Shaping an Antibody Against Archaeal Ribonuclease P

A histidine on a helix of archaeal ribonuclease P lies where both chains of this antibody Fv meet their target. Every structure and verdict here reflects how a predictive model sees that interface, and none comes from an experiment.

Target: MGKRGKRSRTPKAQRTANARQIQSSLIHLLEVTESKDSILAHSSAKQILSLSRKHRLSLPSKAKSLLCRKCEIPFVYGSNVRTRIKNGMKIVTCLSCQNIRRYVVK

Starting design: VH: QVQLVQSGAEVKKPGSSVKVSCKASGGFFFGPLTHWVRQAPGQGLEWMGIIAPLLRFEYYNQRFKGRVTITADESTSTAYMELSSLRSEDTAVYYCAREDYDGSKGYSYFVWGQGTLVTVSS VL: DIVMTQTPLSLSVTPGQPASISCRSSQSFLLDNGDTYFHWYLQKPGQSPQLLIYEVSNRFSGVPDRFSGSGSGTDFTLKISRVEAEDVGVYYCMQLRKLRLTFGQGTKLEIK

Computed backbone of the complex, before any changes:
């Protein structure tokens, strides 16, 4: 249960800012990892989403292109994800869980 | 701004072990990646290994053949590097370096500890 | 096992003169997305290393424009157009790939 005994004068805004910094570093790590199907890549994808849930952070666009938000796996382009352009929309389909996300193309 | 404060200098005998600490000041968790790098007197920088505590991941330079163990304690914001079976050539300054990424500018940068001199002599 | 080889290992320069340091990697640093995580650091006497040039050619904040970086593939160069007394120290090329840092041997720059 949440109590007022957490790190004394570390305000929620500071904890959120710390979480954003860590999430940004993990997104970069996932982006530059050569093996997207590695244990490291899978752990990174899960932690990126966990930080968003725990600290109520919106997921950055770069992360949306790197991982499936439903099954929490890293995307391996040419393997477990399909991208199509249709009617001004970018349609991203996770081929592992069949989750579909649609984004406006600008 | 986060600072990394390392434990003090140590003098060790050959065959013993050393454990160097690296604490993030200011109450922050250390970043997702913490590296350990050493520098022998008059020599260059040598990477020893990395820990990603949130990912439960450690990876070591094979040159040390299992003599290095890197751990972290999130409750104290402290990383540790232990080097066993010390030899005279292990005399060096040992650095921790926290890897952070500036998403707004698109580059990685490092926050370095001040270094810990470990002297191995009979 | 990436090996990075710097030349020269020692450089003695008259103030105001140019300097050039080369770094050769045993493997290419180019990622699938075209990025190269190759950096130059300066370690001034008694200090921890500090970033000069990131991703081959980009000057870090506060780094004077007399410093420039270039290169591609396996061959990279740091140039100082006019060396100043404050530039003394050891210059390292460094790459961050596969979660490890790999450093060149360092180039010690001294003033004549």
């Amino acid at each position: 249960m949440g109590k007022r005994g957490k790190r004394s004068r570390t305000p929620k805004a500071q904890r959120t800012a710390n979480a954003r910094q860590i999430q940004s570093s993990l997104i970069h790590l996932l982006e530059v990892t050569e093996s997207k199907d590695s244990i490291l890549a899978h752990s990174s994808a899960k932690q990126i989403l966990s930080l968003s849930r725990k600290h109520r952070l919106s997921l950055p666009s770069k992360a949306k292109s790197l991982l499936c938000r439903k099954c929490e796996i890293p995307f391996v382009y040419g393997s477990n994800v399909r991208t199509r352009i249709k009617n001004g929309m970018k349609i991203v389909t996770c081929l592992s869980c069949q989750n579909i996300r649609r984004y406006v193309v600008k | 701004q986060v600072q990394l404060v390392q434990s003090g200098a140590e003098v060790k005998k050959p065959g013993s072990s050393v454990k160097v600490s690296c604490k993030a000041s200011g109450g922050f968790f250390f970043g997702p990646l913490t590296h350990w790098v050493r520098q022998a007197p008059g020599q260059g920088l040598e990477w020893m290994g990395i820990i990603a505590p949130l990912l439960r991941f450690e990876y070591y330079n094979q040159r040390f053949k299992g003599r290095v163990t890197i751990t972290a304690d999130e409750s104290t914001s402290t990383a540790y590097m232990e080097l066993s079976s010390l030899r005279s050539e292990d005399t060096a300054v040992y650095y921790c370096a926290r890897e952070d990424y500036d998403g707004s500018k698109g580059y990685s940068y490092f926050v370095w500890g001040q270094g810990t001199l470990v002297t191995v002599s009979s | 096992d990436i090996v990075m080889t710097q030349t020269p290992l020692s450089l003695s320069v008259t103030p105001g003169q140019p300097a050039s340091i080369s770094c050769r990697s045993s493997q290419s640093f180019l990622l699938d997305n075209g990025d190269t995580y190759f950096h130059w650091y300066l370690q001034k006497p008694g200090q921890s290393p500090q970033l000069l040039i990131y991703e081959v050619s980009n000057r870090f904040s506060g780094v004077p424009d007399r410093f420039s970086g270039s290169g591609s593939g396996t061959d990279f160069t740091l140039k100082i157009s006019r060396v100043e007394a404050e530039d003394v120290g050891v210059y390292y090329c460094m790459q961050l790939r596969k979660l490890r840092l790999t450093f060149g041997q360092g180039t010690k720059l001294e003033i004549k």

HC and LC mark the binder's heavy and light chains, and unprefixed residues belong to the target. Numbering is sequential along each chain. At the start, the histidine, His28, touches HC Tyr101 and LC Tyr37 and hydrogen-bonds to HC Ser108. Each variant is made from, and compared with, the best design so far, called the incumbent.

1. Q: HC Tyr101 rests against Ser25 and His28, while HC Gly103 has no steady target contact. Does HC Tyr101Leu + HC Gly103Thr make the binder stickier?

A: No, it is predicted to be about equally sticky, and the starting design stays. The leucine meets Ser24 and Ser25, and the threonine reaches Arg20 and Ser24. These additions may offset the lost ring contact with His28.

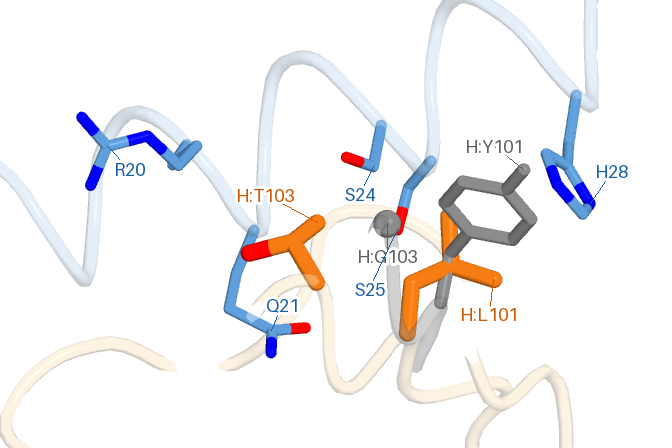
HC Tyr101Leu + HC Gly103Thr near Arg20, Ser24, Ser25 and His28, with the old binder overlaid on the new pose, old side chains gray, new ones orange and target residues blue. Throughout, dashed lines are the polar contacts of just the one model drawn; the text follows the consensus of the predictions, so the two can differ.

2. Q: HC Pro32, in CDR-H1, lies against Ser25. After HC Pro32Gln, how well does the antibody bind?

A: Probably about as well as before, by prediction, so proline stays. Glutamine only grazes Gln21 and Ser25. Elsewhere, LC Asn33 and LC Asp35 meet Glu31 while HC Leu55 leaves Gln47, possibly an even trade.

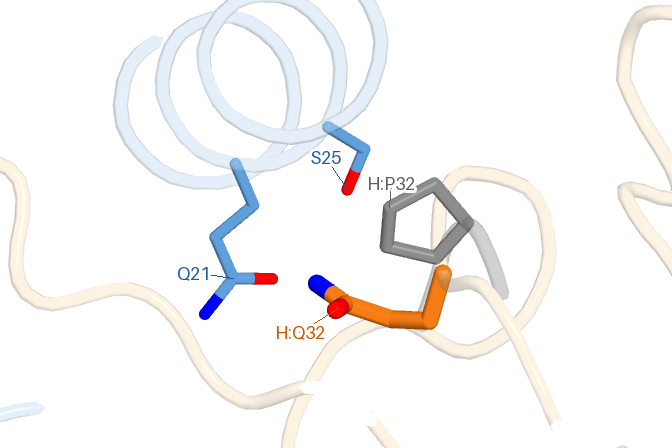
HC Pro32Gln beside Gln21 and Ser25, with the old binder overlaid on the new pose.

3. Q: LC Arg97, in CDR-L3, forms a salt bridge with Glu34. Is LC Arg97Ser likely to gain or lose affinity?

A: A gain is predicted, and this variant becomes the incumbent. Serine gives up the bridge and merely brushes Val32, but HC Glu99 now meets Ser25 and HC Tyr101 meets Gln21. Removing the long cation may let the antibody settle more favorably.

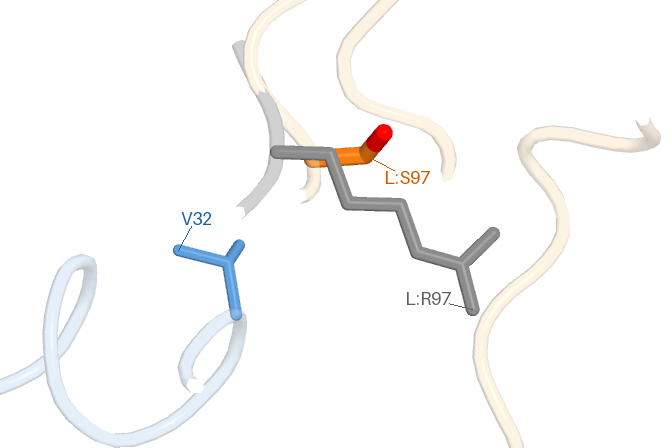
LC Arg97Ser beside Val32, with the old binder overlaid on the new pose.

4. Q: HC Leu54, in CDR-H2, leans on Gln47. If HC Leu54Gln is introduced, is binding predicted to drop?

A: No, it is predicted to stay level, and leucine remains. Glutamine hydrogen-bonds to Gln47 and touches Ile22, but the two CDR-H3 contacts just gained disappear, perhaps cancelling the benefit.

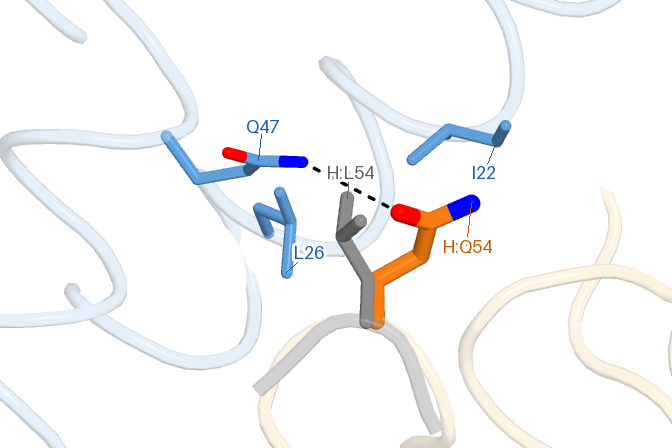
HC Leu54Gln with Ile22, Leu26 and Gln47.

5. Q: HC Leu54Ser replaces the same leucine against Gln47. Is it a help, a hindrance or neither for binding?

A: Neither, the model suggests, and the incumbent stands. Serine makes hydrogen bonds with Gln47, including through backbone, while packing elsewhere against Asn18, Gln21 and His28 is lost. Gln47 apparently accepts either a greasy neighbor or a polar partner.

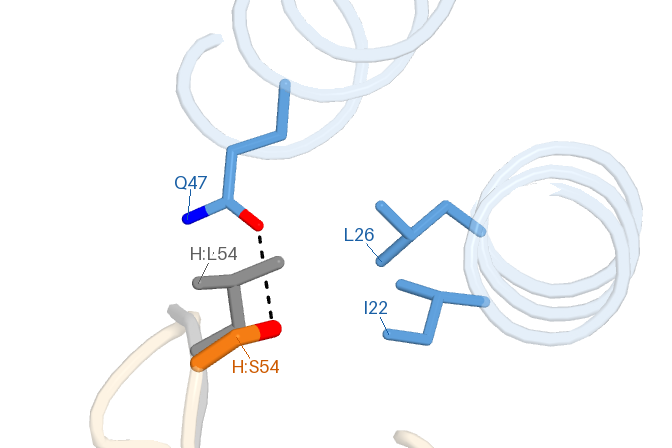
HC Leu54Ser with Ile22, Leu26 and Gln47.

6. Q: In the incumbent, HC Phe29 skims Asn18 and HC Ser108 scarcely reaches Ser24. Does HC Phe29Leu + HC Ser108Tyr make the binder stickier?

A: Yes, it is predicted to be stickier, and both mutations carry forward. Leucine settles against Asn18. Tyrosine lies against Ser24 and His28 and hydrogen-bonds to the Ser24 backbone. Its hydroxyl-tipped ring plausibly spans a gap that serine cannot, although neither mutation is tested alone.

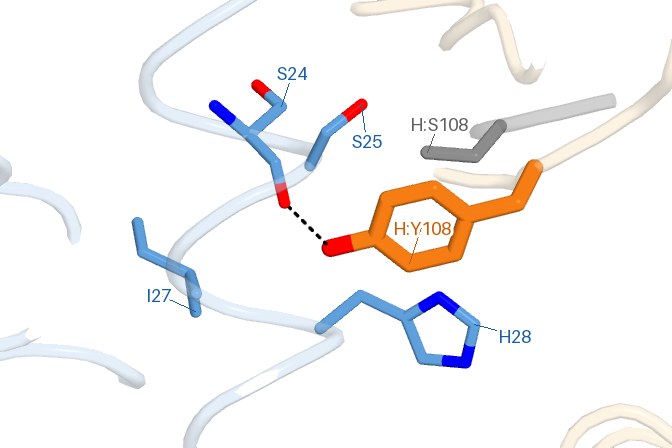
HC Ser108Tyr with Ser24, Ser25, Ile27 and His28.

7. Q: HC Tyr101 now touches Ser24 and has a backbone hydrogen bond with Gln21, while LC Asn33 hydrogen-bonds to Glu31. After HC Tyr101Leu + LC Asn33Asp, how well does the antibody bind?

A: Far less well, by prediction, so both are discarded. Leucine contacts Ser24 and Ser25 without the Gln21 bond, and aspartate puts a negative charge beside Glu31. Repulsion replacing a hydrogen bond is the likelier cause, since variant 1 tolerates the leucine. That variant has a different background and partner mutation, however, so the blame is uncertain.

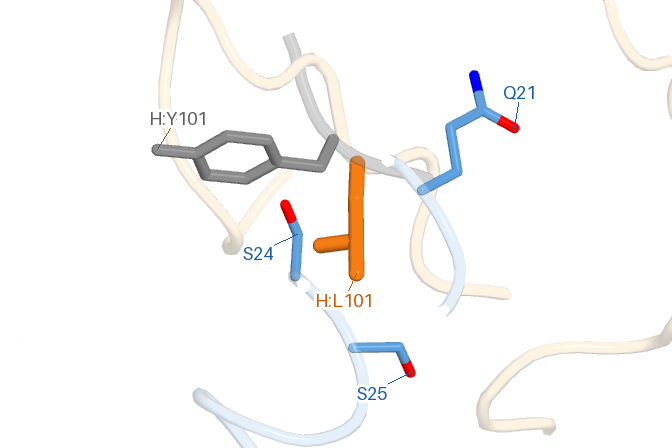
HC Tyr101Leu with Gln21, Ser24 and Ser25.

8. Q: HC Phe28, in CDR-H1, lightly brushes Gln14 and Asn18. Is HC Phe28Asn likely to gain or lose affinity?

A: Likely neither; predicted affinity holds, and phenylalanine stays. Asparagine grazes Asn18, which HC Leu29 stops touching. The aromatic ring seems to contribute little at this polar edge.

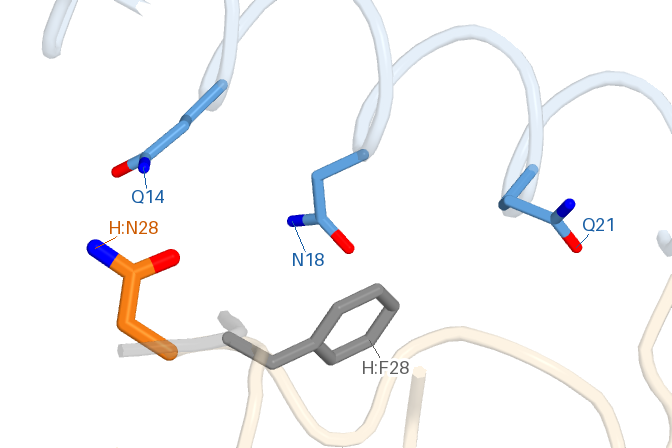
HC Phe28Asn with Gln14, Asn18 and Gln21.

9. Q: HC Gly31 makes glancing contact with Ile22. Assuming HC Gly31Leu is introduced, is binding predicted to drop?

A: No, it is expected to stay level, and glycine remains. Leucine finds no lasting target partner, so its bulk probably goes unused. Nearby, HC Phe30 gains Ile22 while HC Leu29 loses Asn18.

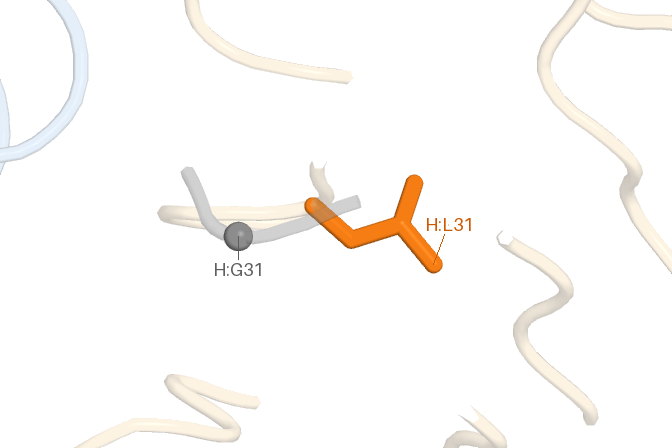
HC Gly31Leu, with the old binder overlaid on the new pose and no target residue close enough to draw.

10. Q: LC Ser97 just reaches Val32. What is the verdict on LC Ser97His for binding: help, hindrance or neither?

A: A predicted hindrance, so serine stays. Histidine also just reaches Val32, which explains little. Despite some added packing elsewhere, LC Leu96 loses its backbone hydrogen bond with His28 and HC Leu33 loses its packing against Ser25. The ring may unsettle the neighboring fit.

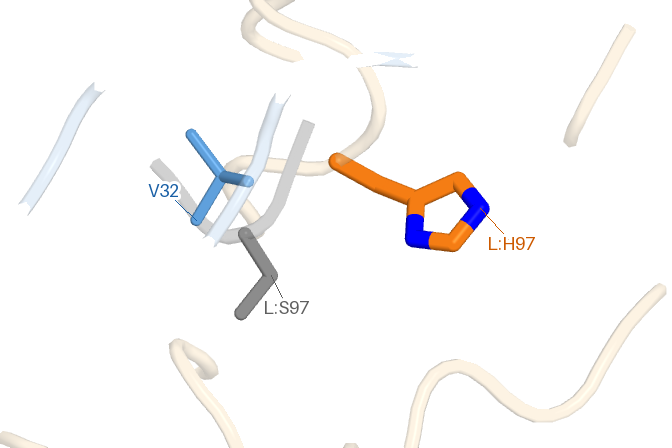
LC Ser97His beside Val32.

11. Q: HC Ala52, in CDR-H2, has no consistent contact with the target. Does HC Ala52Leu make the binder stickier?

A: Yes, it is modelled as stickier and becomes the incumbent. Leucine reaches Ser25 and Leu26, probably filling space that a methyl group leaves empty. CDR-H1 also engages more: HC Gly27 and HC Leu33 gain backbone hydrogen bonds with Asn18 and Ser25, respectively, and HC Pro32 meets Gln21.

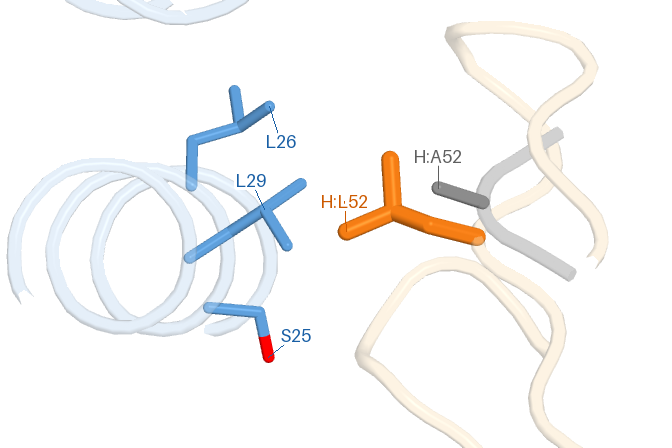
HC Ala52Leu with Ser25, Leu26 and Leu29 of the target.

12. Q: HC Tyr108 contacts Ser24 and His28 and hydrogen-bonds to the Ser24 backbone. After HC Tyr108Trp, how well does the antibody bind?

A: About as well as before, the model predicts, and tyrosine stays. Tryptophan retains only the His28 contact, suggesting that a ring against the histidine matters more than the hydrogen bond.

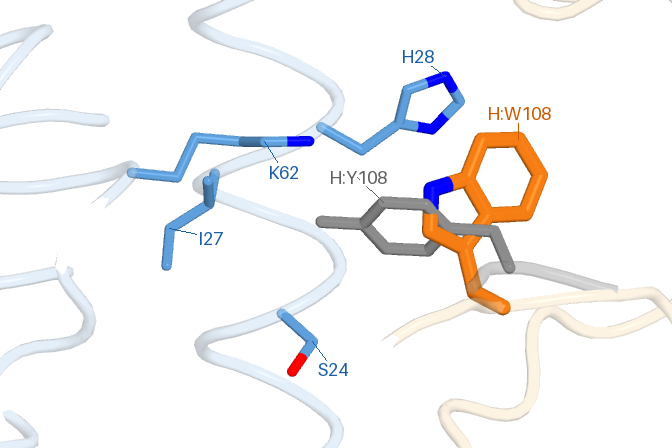
HC Tyr108Trp with Ser24, Ile27, His28 and Lys62.

13. Q: LC Leu96 holds His28 through packing and a backbone hydrogen bond. Is LC Leu96Met likely to gain or lose affinity?

A: Likely neither; computed affinity holds, and leucine remains. Methionine preserves both interactions, and LC Leu99 gains contact with the target's Leu29. A similarly sized hydrophobic side chain appears sufficient.

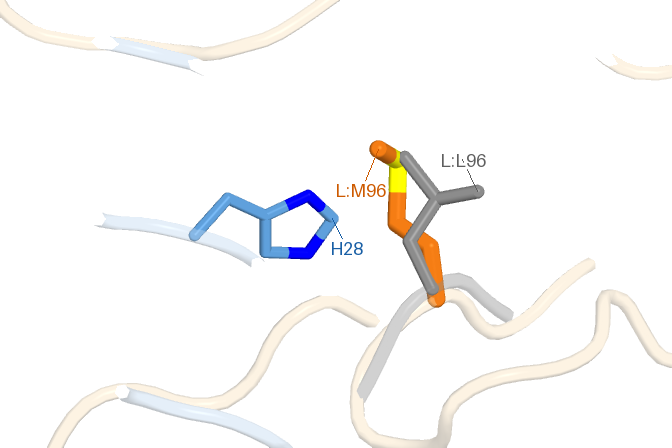
LC Leu96Met beside His28.

14. Q: LC Asp35, in CDR-L1, forms a salt bridge with Lys62 but sits near the like-charged Glu31. With LC Asp35Glu, is binding predicted to drop?

A: No, it is predicted to hold steady, and aspartate stays. Glutamate only skims both residues, so attraction and repulsion may fade together.

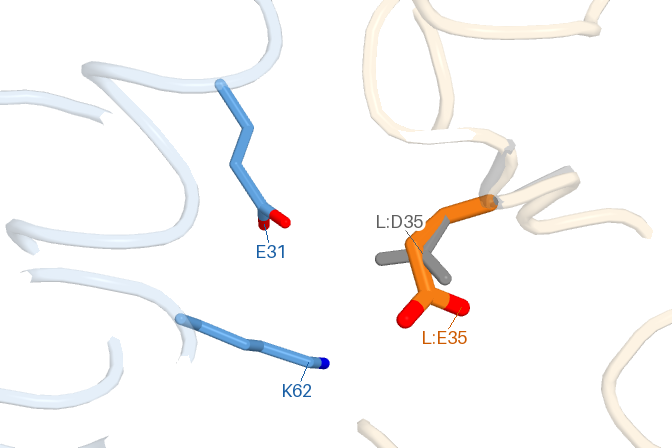
LC Asp35Glu with Glu31 and Lys62.

15. Q: LC Tyr37 lies against His28 and Glu31 and hydrogen-bonds to Glu31 and Lys62. Does LC Tyr37Phe help binding, hinder it or neither?

A: Neither, really, in the prediction, and tyrosine remains. Without the hydroxyl both bonds vanish, but the ring keeps its packing and adds Val32. The ring probably does most of the work.

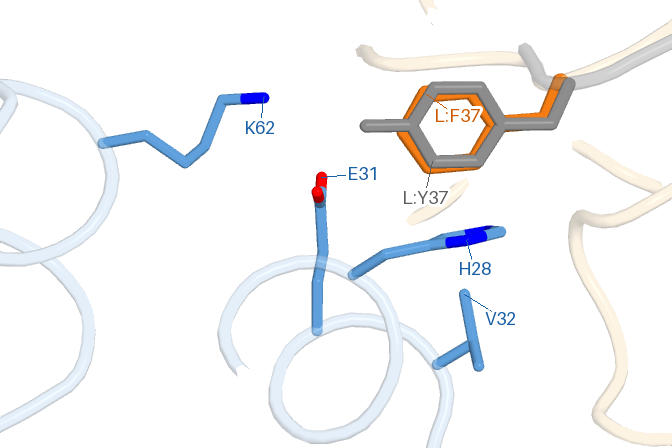
LC Tyr37Phe with His28, Glu31, Val32 and Lys62.

16. Q: LC Ser97 still only brushes Val32. Does LC Ser97Gln make the binder stickier?

A: No, it is computed to be about equally sticky, and serine stays. Glutamine makes the same faint contact. Smallness therefore seems unnecessary: neutral, ring-free side chains may suit this position better than arginine or histidine, though the direct contacts do not show why.

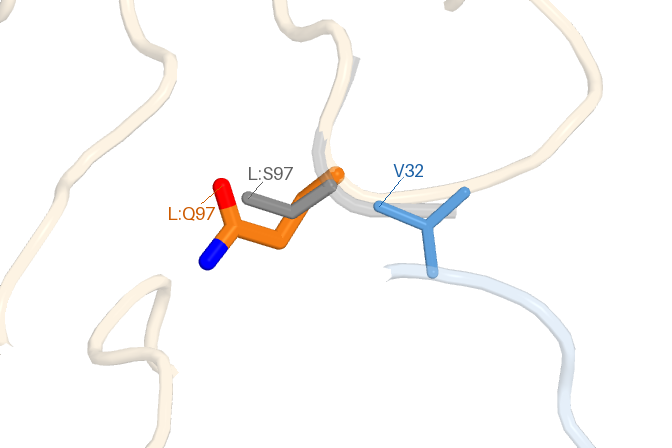
LC Ser97Gln beside Val32.

The best design overall is variant 11, which carries HC Phe29Leu + HC Ala52Leu + HC Ser108Tyr + LC Arg97Ser. It is predicted to bind far better than the start, and its interface is modelled with confidence.

Final design: VH: QVQLVQSGAEVKKPGSSVKVSCKASGGFLFGPLTHWVRQAPGQGLEWMGIILPLLRFEYYNQRFKGRVTITADESTSTAYMELSSLRSEDTAVYYCAREDYDGSKGYYYFVWGQGTLVTVSS VL: DIVMTQTPLSLSVTPGQPASISCRSSQSFLLDNGDTYFHWYLQKPGQSPQLLIYEVSNRFSGVPDRFSGSGSGTDFTLKISRVEAEDVGVYYCMQLSKLRLTFGQGTKLEIK

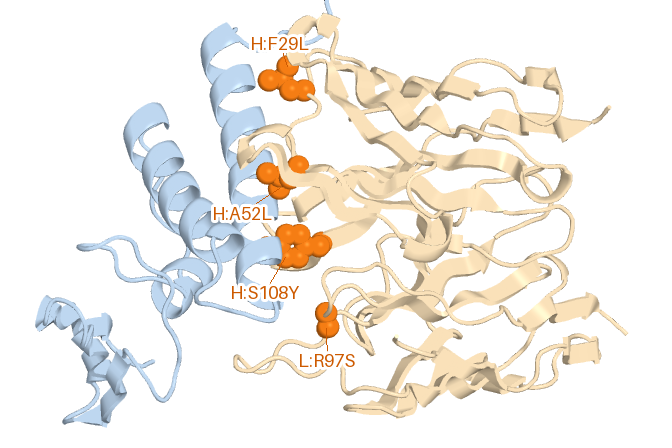
The final complex, with the target pale blue, the binder pale orange and side chains that differ from the start as orange spheres.

The predictions favor a binder that surrounds His28. That means aromatic rings at HC 108 and LC 37, leucine or methionine at LC 96 with its backbone hydrogen bond intact, and, in the best design, HC Glu99 bonding to Ser25 and His28. Beside this cluster, they favor leucine over alanine at HC 52, reaching Ser25 and Leu26. HC Leu55 and HC Phe57, never varied, extend the hydrophobic cover across the target's Leu26, Leu29 and Leu40.

At the edges, HC Leu29 meets Asn18, a neutral hydrogen-bonding side chain at LC 33 appears to suit Glu31, and LC 97 fares best as serine or glutamine. HC 28, HC 31, HC 32 and HC 54 tolerate the mutations tried without benefiting. The predictions argue against arginine or histidine at LC 97 and, with the caveat of a paired mutation, against an uncompensated negative charge beside Glu31.